Substitutions in a nanobody against an HU domain-containing protein

A glutamate on an early helix stands out in this site on the target, an HU domain-containing protein, because several residues of the nanobody's CDR2 loop gather around it. Nothing here rests on measurement: every structure and every outcome is computed.

Target sequence: MATIRETILEYPSIEDMESFLDKVVFVKRGINPEAECTTENMKQVGLCVADTYAMLVNSQDFSENKLSITHPRSFYVQTAKQLYIENGEPEKAGKLGKRIIIKGKAGNRW

Starting nanobody: ELQLVESGGGLVQAGGSLTVSCAASGFTISTYPMGWSRQAPGKERELVAYITRRGRTIYEDTVKGRFTISRDNAKNTLYLQMNSLKPEDTAMYYCARGDRYTISPEYWGQGTQVTVSG

A model of the two together, with the target as the first chain:
Amino acid sequence: MATIRETILEYPSIEDMESFLDKVVFVKRGINPEAECTTENMKQVGLCVADTYAMLVNSQDFSENKLSITHPRSFYVQTAKQLYIENGEPEKAGKLGKRIIIKGKAGNRW
Amino acid sequence: ELQLVESGGGLVQAGGSLTVSCAASGFTISTYPMGWSRQAPGKERELVAYITRRGRTIYEDTVKGRFTISRDNAKNTLYLQMNSLKPEDTAMYYCARGDRYTISPEYWGQGTQVTVSG
Repeated sequence: MATIRETILEYPSIEDMESFLDKVVFVKRGINPEAECTTENMKQVGLCVADTYAMLVNSQDFSENKLSITHPRSFYVQTAKQLYIENGEPEKAGKLGKRIIIKGKAGNRW
Repeated sequence: ELQLVESGGGLVQAGGSLTVSCAASGFTISTYPMGWSRQAPGKERELVAYITRRGRTIYEDTVKGRFTISRDNAKNTLYLQMNSLKPEDTAMYYCARGDRYTISPEYWGQGTQVTVSG
């Protein structure tokens, strides 16, 4: 038997992002990560991983190589896009990977 | 050269048991998520059991407690032990390999027929 959390942790580099998963992703998506993973709720696993990779590739820590990253940025971008499309959120795949750093006013988030 | 070959299907009485096997070649099954799907005539193929790279198992609700997915890494073979079989379990059963880093199956075998009578 596997929980949703355990299934998500099968993906590379997710363990470095568990705080983001717990504090943002599971809350936003209304997911109990300790619930049993089934073939019917596996869609939520994919979406949680996609959210996490989307945050990862746009983070300052990724850009500064401060995380334990085992794959190039393109792997995380393409994996997140695939997961969004496969699990019914293709609009999020279309925007992923685009990052605009606006000097001055951006010292901000884009 | 990448190949998945299912076997072990057949006719079985309701309440009976059957184990289907999937011999893999061209890759090492322990490095990929693996699964079993089934398709009854006129119905969509559905994933019924899945084993992750780390060996965690995931089941469809209607087979949970009756079906057991397992693998023998030394034989490079995936199994589905099916107990308490019901006529609704009648289907062509397919072995599948997932992507190494995603759950979606990327390759399928030819299938083995399981028929449950009574």

That glutamate is the target's Glu10. The binder's CDR2 and nearby framework also meet the target from Glu36 to Met42, while CDR3 reaches target Tyr11, Pro12, Phe75, Leu83 and Glu86. Numbering runs sequentially along each chain and follows no antibody scheme. Each round makes substitutions in the best binder so far, called the reference.

Round 1. In CDR3, Tyr101 rests on target Pro12 and Phe75, while Ile103 touches target Met42 and hydrogen-bonds through its backbone to Tyr11. True or false: Tyr101Phe with Ile103Tyr strengthens predicted binding.

Prediction: False; binding is essentially unchanged, and the starting design remains the reference. Phe101 meets target His71 and Phe75, and Tyr103 lies against target Tyr11 and hydrogen-bonds to Glu10. The new contacts may simply offset those lost.

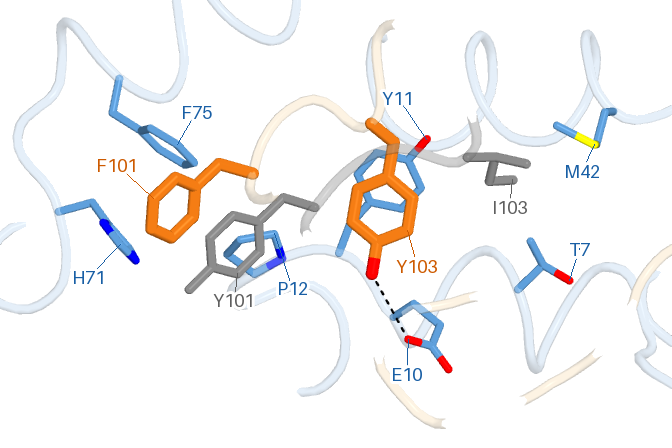
Tyr101Phe and Ile103Tyr, with old side chains gray, new ones orange, and target residues including Glu10, Tyr11 and Phe75 blue. Only one of the repeated predictions is pictured each time, with dashes for its possible hydrogen bonds; the text follows the consensus of the predictions, so the two can differ.

Round 2. In CDR2, Thr52 hydrogen-bonds to target Glu10, which the binder's Arg53 only grazes; Tyr101 covers target Pro12 and Phe75. Would a Thr52Tyr, Arg53Lys and Tyr101Gly variant be expected to bind less well than the reference?

Prediction: Yes, far less well. No reliable pose emerges, so contacts cannot explain the loss, though removing the ring at 101 may contribute.

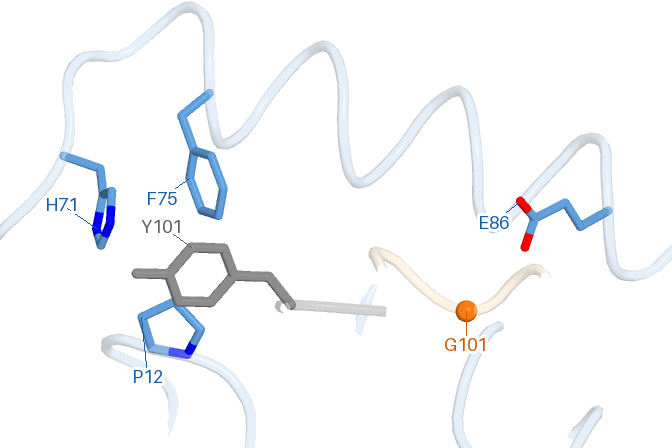
Tyr101Gly, overlaid on the reference pose near target Pro12 and Phe75.

Round 3. Thr57 in CDR2 hydrogen-bonds to the backbone of target Met1 and Ala2, Tyr101 contacts target Pro12 and Phe75, and Ser104 in CDR3 bonds to target Glu86. In the model, do Thr57Ser, Tyr101Asp and Ser104Tyr tighten or loosen the complex?

Prediction: They loosen it greatly, leaving the binder's placement uncertain. Aspartate plausibly suits the nonpolar patch poorly, but its effect is not isolated.

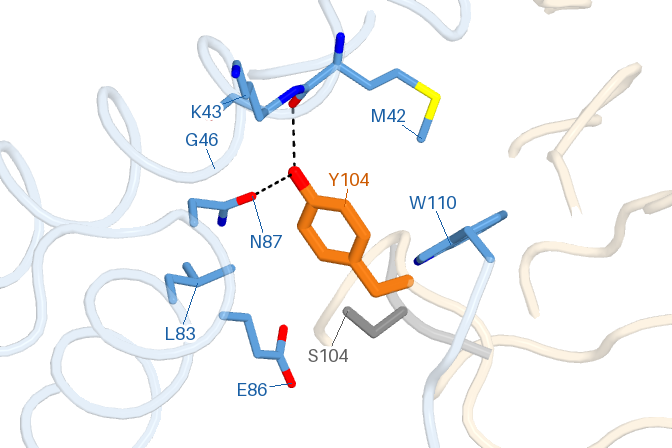
Ser104Tyr with target Leu83, Glu86 and Asn87.

Round 4. Thr52 bonds to target Glu10, Arg56 forms salt bridges with target Glu6 and Glu10, and Ile58 lies along target Cys37, Thr38, Thr39 and Met42. Do Thr52Lys, Arg56Glu and Ile58Gln reduce predicted affinity?

Prediction: Yes, affinity seems to fall sharply, with no dependable pose. One possible cause is repulsion between the binder's new glutamate and the target's pair.

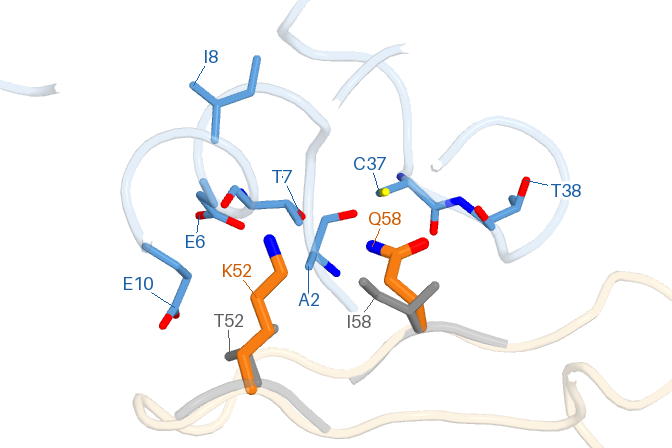
Ile58Gln and Thr52Lys, overlaid on the reference pose near target Glu10, Cys37 and Thr38.

Round 5. Arg54 in CDR2 hydrogen-bonds with target Leu9 and Glu10, and Ile103 contacts target Tyr11 and Met42. True or false: Arg54Lys with Ile103Leu strengthens modelled binding.

Prediction: True, binding improves, and this variant becomes the reference. Lys54 touches target Glu10 without either hydrogen bond. Leu103 leans on target Tyr11, which now bonds to the backbone of binder Thr102. Leucine's different branching may fit better, though this round cannot separate the two substitutions.

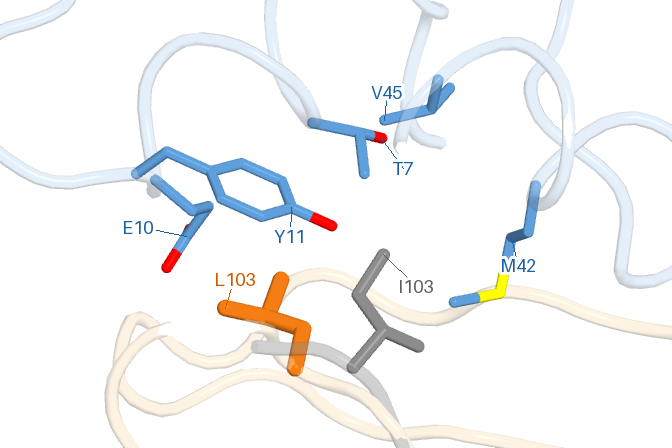
Ile103Leu among target Tyr11, Met42 and Val45.

Round 6. Thr31 in CDR1 and Asp99 in CDR3 have no lasting target contact, and Thr57 now only brushes target Met1 and Ala2. Would a Thr31Asn, Thr57Leu and Asp99Gly variant be predicted to bind less well?

Prediction: No, it would bind better, and all three substitutions carry forward. Asn31 and Gly99 stay out of steady contact, and Leu57 scarcely reaches target Ala2. The benefit may be indirect: binder Leu47 and Leu103 now meet target Met42, and the backbone bond to target Tyr11 passes to Leu103.

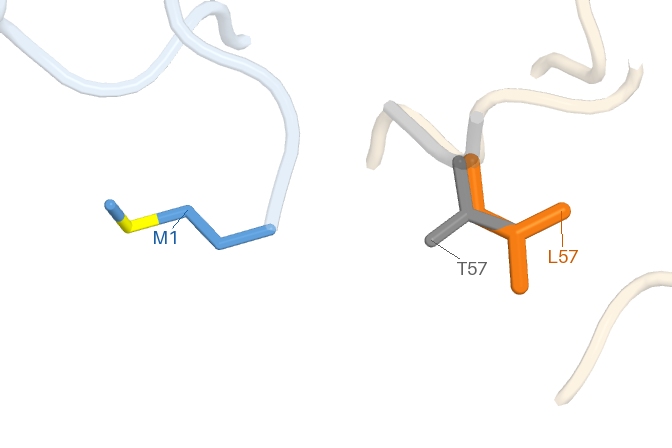
Thr57Leu beside target Met1.

Round 7. Gly98 in CDR3 makes no consistent contact with the target. In the model, does Gly98His tighten or loosen the complex?

Prediction: It tightens the complex greatly and joins the reference. His98 makes no steady contact either, but the backbones of binder Leu103 and Ser104 now hydrogen-bond to target Glu86, while Leu103 gives up its bond to target Tyr11. Replacing flexible glycine may favor a loop shape that presents backbone amides to the carboxylate.

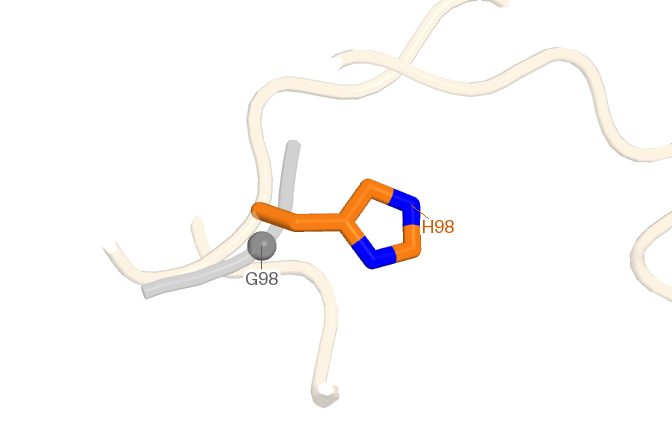
Gly98His, with no target residue near enough to draw.

Round 8. Arg56 touches target Ala2 and pairs with Glu6 and Glu10, while Ser104 bonds to target Glu86 through backbone and side chain. Do Arg56Ser and Ser104Tyr reduce computed affinity?

Prediction: Yes, affinity seems to drop steeply. Ser56 hydrogen-bonds to target Glu10 but cannot form salt bridges, and Tyr104 merely rests against target Glu86. Losing polar interactions at both acidic spots probably explains the result.

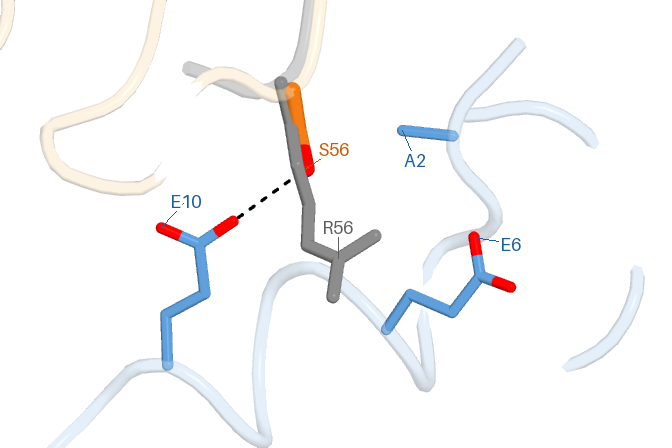
Arg56Ser with target Ala2, Glu6 and Glu10.

Round 9. Thr52 bonds to target Glu10, and Tyr101 sits on target Pro12 and Phe75. True or false: Thr52Lys with Tyr101Val strengthens predicted binding.

Prediction: False; binding gets much weaker, and no trustworthy pose is found. Lysine may be too long despite its complementary charge, or valine too small to replace a ring.

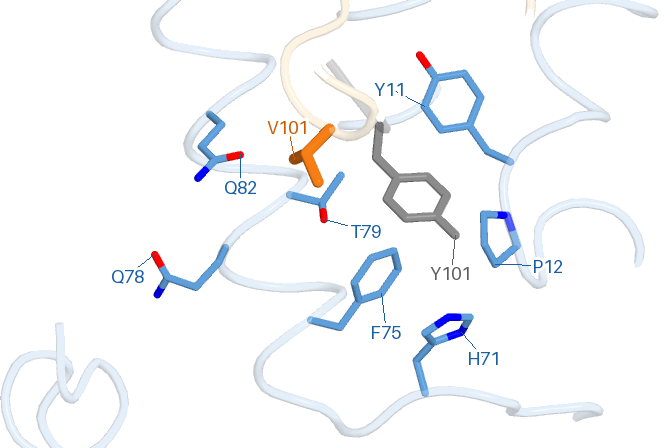
Tyr101Val, overlaid on the reference pose near target Pro12, His71 and Phe75.

Round 10. Arg56 pairs with target Glu6 and Glu10, Tyr59 in CDR2 shares a backbone hydrogen bond with target Thr39, and Tyr101 meets target Pro12 and Phe75. Would an Arg56His, Tyr59Ser and Tyr101Ile variant be expected to bind less well?

Prediction: Yes, far less well. The binder cannot be placed with confidence, so the lost charge and the lost ring at 101 are only candidate causes.

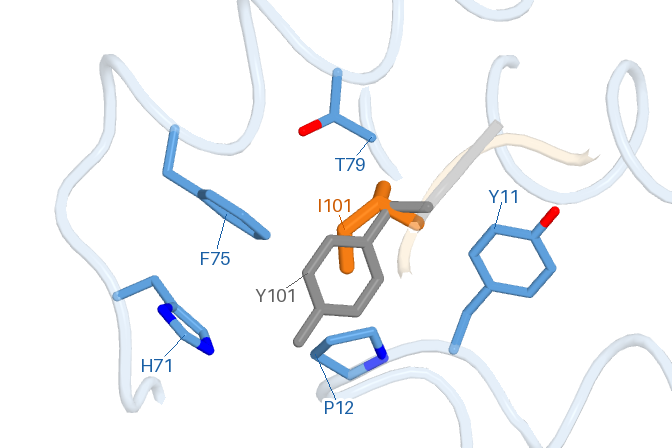
Tyr101Ile near target Tyr11, Pro12 and Phe75.

Round 11. Lys54 lies against target Glu10. In the model, does Lys54Arg tighten or loosen the complex?

Prediction: Neither; the complex holds about as well, and the reference keeps lysine. Arginine makes the same contact, which suggests that Ile103Leu supplies the gain in round 5.

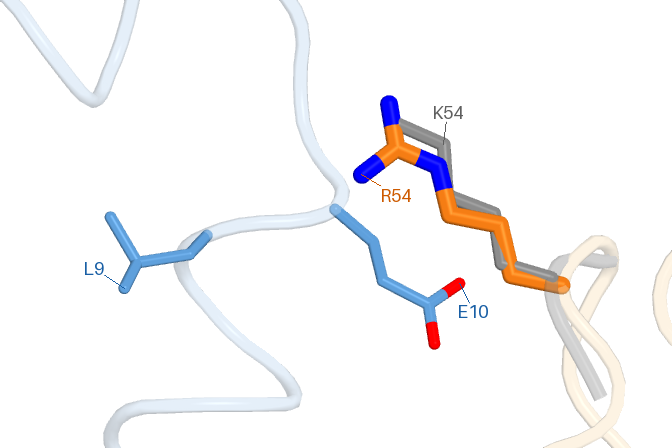
Lys54Arg beside target Leu9 and Glu10.

Round 12. Arg56 bridges target Glu6 and Glu10, and Ile58 runs along target Cys37, Thr38 and Thr39. Do Arg56Gln and Ile58Trp reduce predicted affinity?

Prediction: Yes, affinity seems to decrease greatly, and the pose is unresolved. Glutamine's lack of charge or tryptophan's bulk could be responsible.

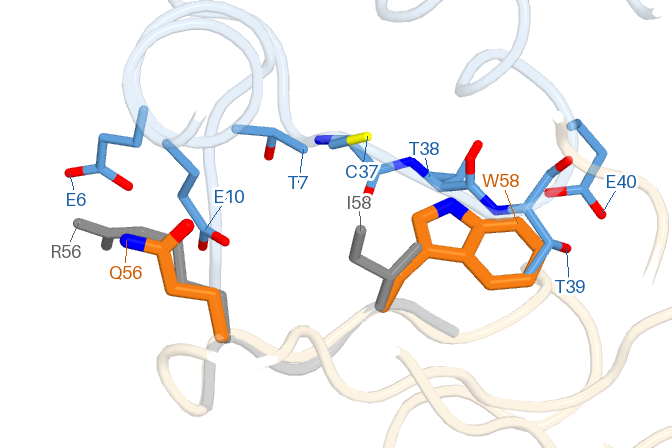
Ile58Trp and Arg56Gln, overlaid on the reference pose near target Glu6, Glu10 and Thr38.

Round 13. Leu103 touches target Met42, and both it and Ser104 hydrogen-bond to target Glu86. True or false: Leu103Gln with Ser104Arg strengthens computed binding.

Prediction: False; binding gets weaker. Gln103 adds hydrogen bonds to target Asn87 and the Met42 backbone, but Arg104 touches target Glu86 with neither a hydrogen bond nor a salt bridge. Opposite charges apparently need suitable geometry to pair.

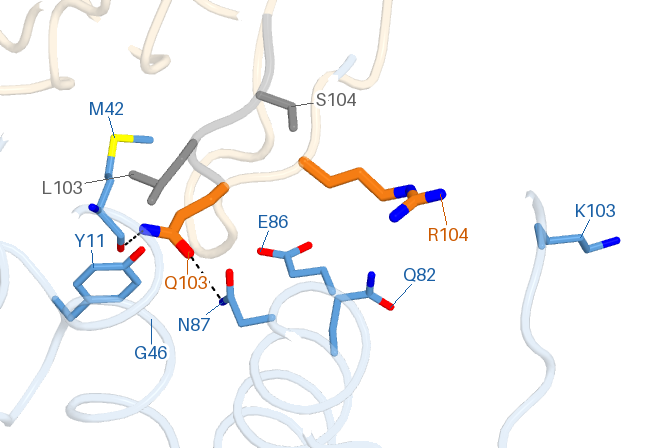
Leu103Gln and Ser104Arg with target Met42, Glu86 and Asn87.

Round 14. Leu103 sets its side chain against target Met42 and bonds through its backbone to target Glu86. Would Leu103Gln alone be predicted to bind less well than the reference?

Prediction: Yes, less well. Glutamine again bonds to target Met42, Glu86 and Asn87, but binder Ser104 loses its backbone bond to Glu86, and binder Thr102 leaves target Leu83. The added bonds may not repay the cost of stripping water from a polar amide.

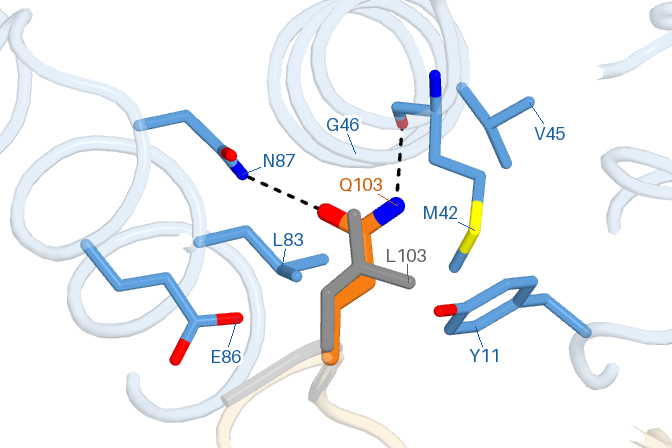
Leu103Gln among target Met42, Leu83, Glu86 and Asn87.

Round 15. Thr52 bonds to target Glu10, and Leu103 contacts target Met42 and Glu86. In the model, do Thr52Tyr and Leu103Ser tighten or loosen the complex?

Prediction: They loosen it greatly. Tyr52 spreads across target Thr7, Glu10, Tyr11 and Met42. Although CDR2 gains backbone bonds to Glu10, binder Arg56 loses its salt bridge there. Ser103 bonds to target Glu86 but no longer touches Met42. Crowding at 52 and lost nonpolar contact at 103 may both contribute.

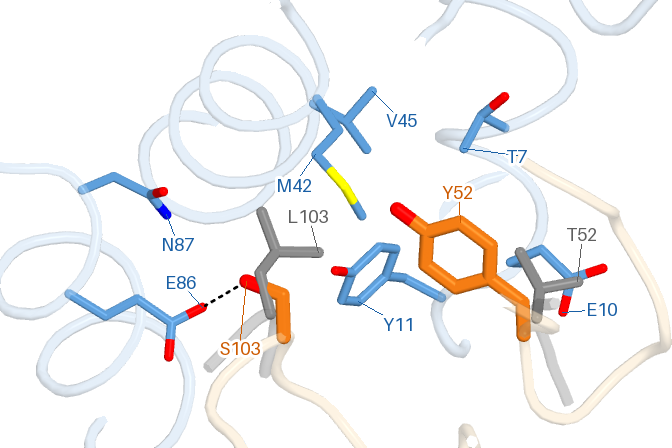
Leu103Ser and Thr52Tyr with target Glu10, Met42 and Glu86.

Round 16. Arg56 pairs with target Glu6 and Glu10, Ile58 follows target Cys37 to Thr39, and Leu103 meets target Met42 and Glu86. Do Arg56Ile, Ile58Val and Leu103Val reduce modelled affinity?

Prediction: Yes, affinity seems to decrease. Both valines preserve their predecessors' contacts, whereas Ile56 only touches target Glu6, so the missing salt bridges are the likeliest cause.

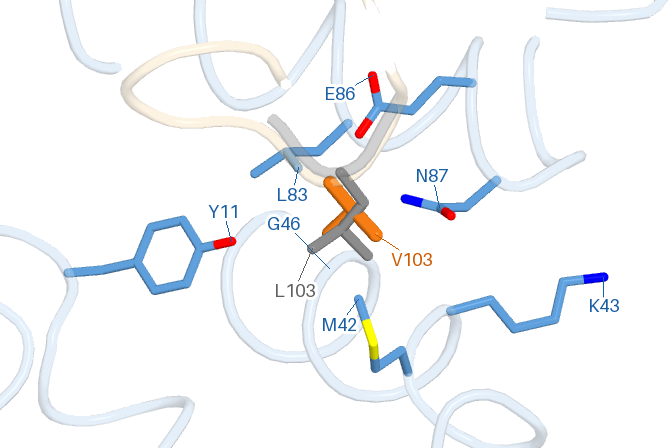
Leu103Val near target Tyr11, Met42 and Glu86.

Round 17. Asn31 has no steady target partner, Lys54 touches target Glu10, and Tyr101 covers target Pro12 and Phe75. True or false: Asn31Thr, Lys54Arg and Tyr101Phe together strengthen predicted binding.

Prediction: False; binding is essentially unchanged, and the reference stands. Arg54 adds a backbone bond to target Glu10. Phe101 keeps both of tyrosine's contacts, suggesting that the hydroxyl is dispensable.

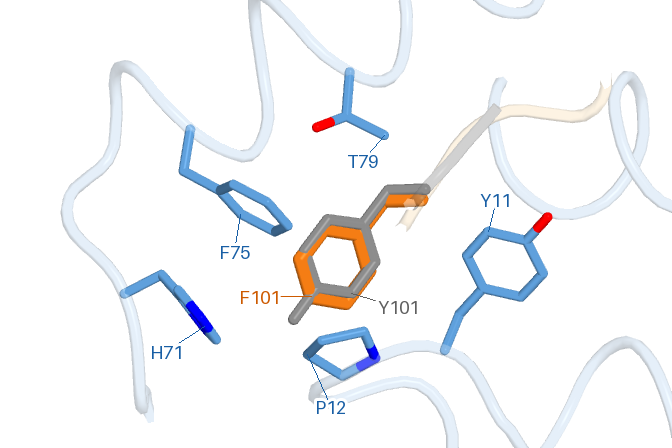
Tyr101Phe with target Pro12, His71 and Phe75.

Round 18. Arg56 engages target Glu6 and Glu10, Ile58 lines target Cys37 to Thr39, and Tyr101 rests on target Pro12 and Phe75. Would an Arg56His, Ile58His and Tyr101Asp variant be expected to bind less well?

Prediction: Yes, far less well, with no credible pose to inspect. Histidine is mostly uncharged and aspartate strongly polar, so both charge pairing and nonpolar packing may suffer.

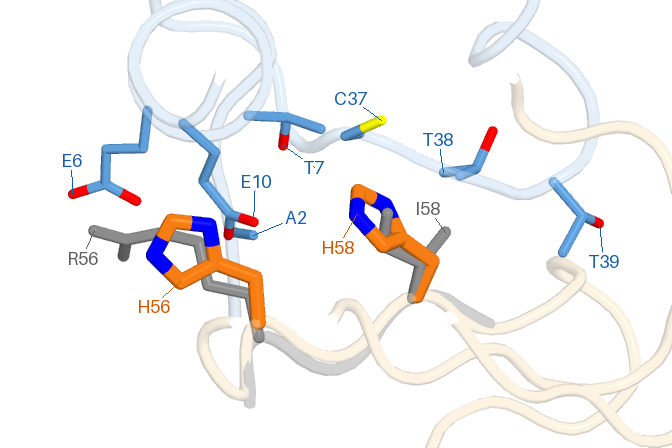
Arg56His and Ile58His, overlaid on the reference pose near target Glu6, Glu10 and Thr38.

The best design overall is the reference from round 7, carrying Thr31Asn, Arg54Lys, Thr57Leu, Gly98His, Asp99Gly and Ile103Leu. Its interface is modelled with confidence, and it is predicted to bind far better than the starting nanobody.

Final sequence: ELQLVESGGGLVQAGGSLTVSCAASGFTISNYPMGWSRQAPGKERELVAYITRKGRLIYEDTVKGRFTISRDNAKNTLYLQMNSLKPEDTAMYYCARHGRYTLSPEYWGQGTQVTVSG

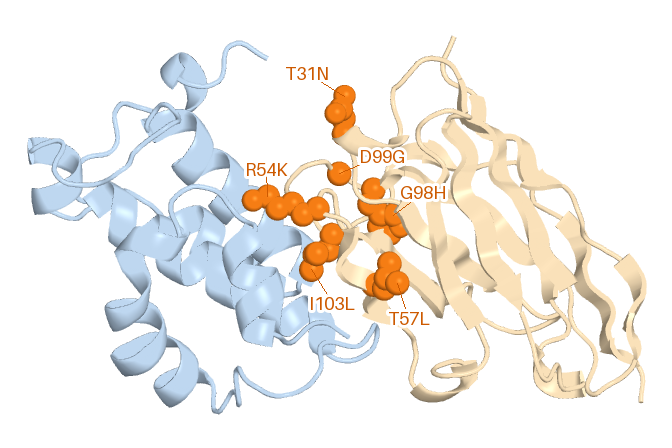
The whole final complex, with the target pale blue, the binder pale orange, and side chains that differ from the start as orange spheres.

The predictions favor a binder that matches the target's glutamates with well-placed partners. In CDR2, that means arginine at 56 for target Glu6 and Glu10, a small hydrogen-bonding threonine at 52, and either lysine or arginine at 54. Aliphatic Ile58 lines target Cys37 to Thr39. The binder's Leu47, Tyr50, Tyr59 and Lys64 add contacts between target Glu36 and Met42, though their individual worth is untested.

In CDR3, the predictions favor an aromatic ring at 101 over target Pro12 and Phe75, leucine at 103 against target Met42, and serine at 104 bonding to target Glu86. Histidine at 98 brings a large predicted gain, apparently by positioning this loop.

The changes to avoid are glutamine at 103, despite its extra hydrogen bonds, and probably bulky residues at 52 or 104, loss of arginine at 56, large or polar residues at 58, and nonaromatic residues at 101. Those latter cautions are less certain, because each comes from substitutions made in combination.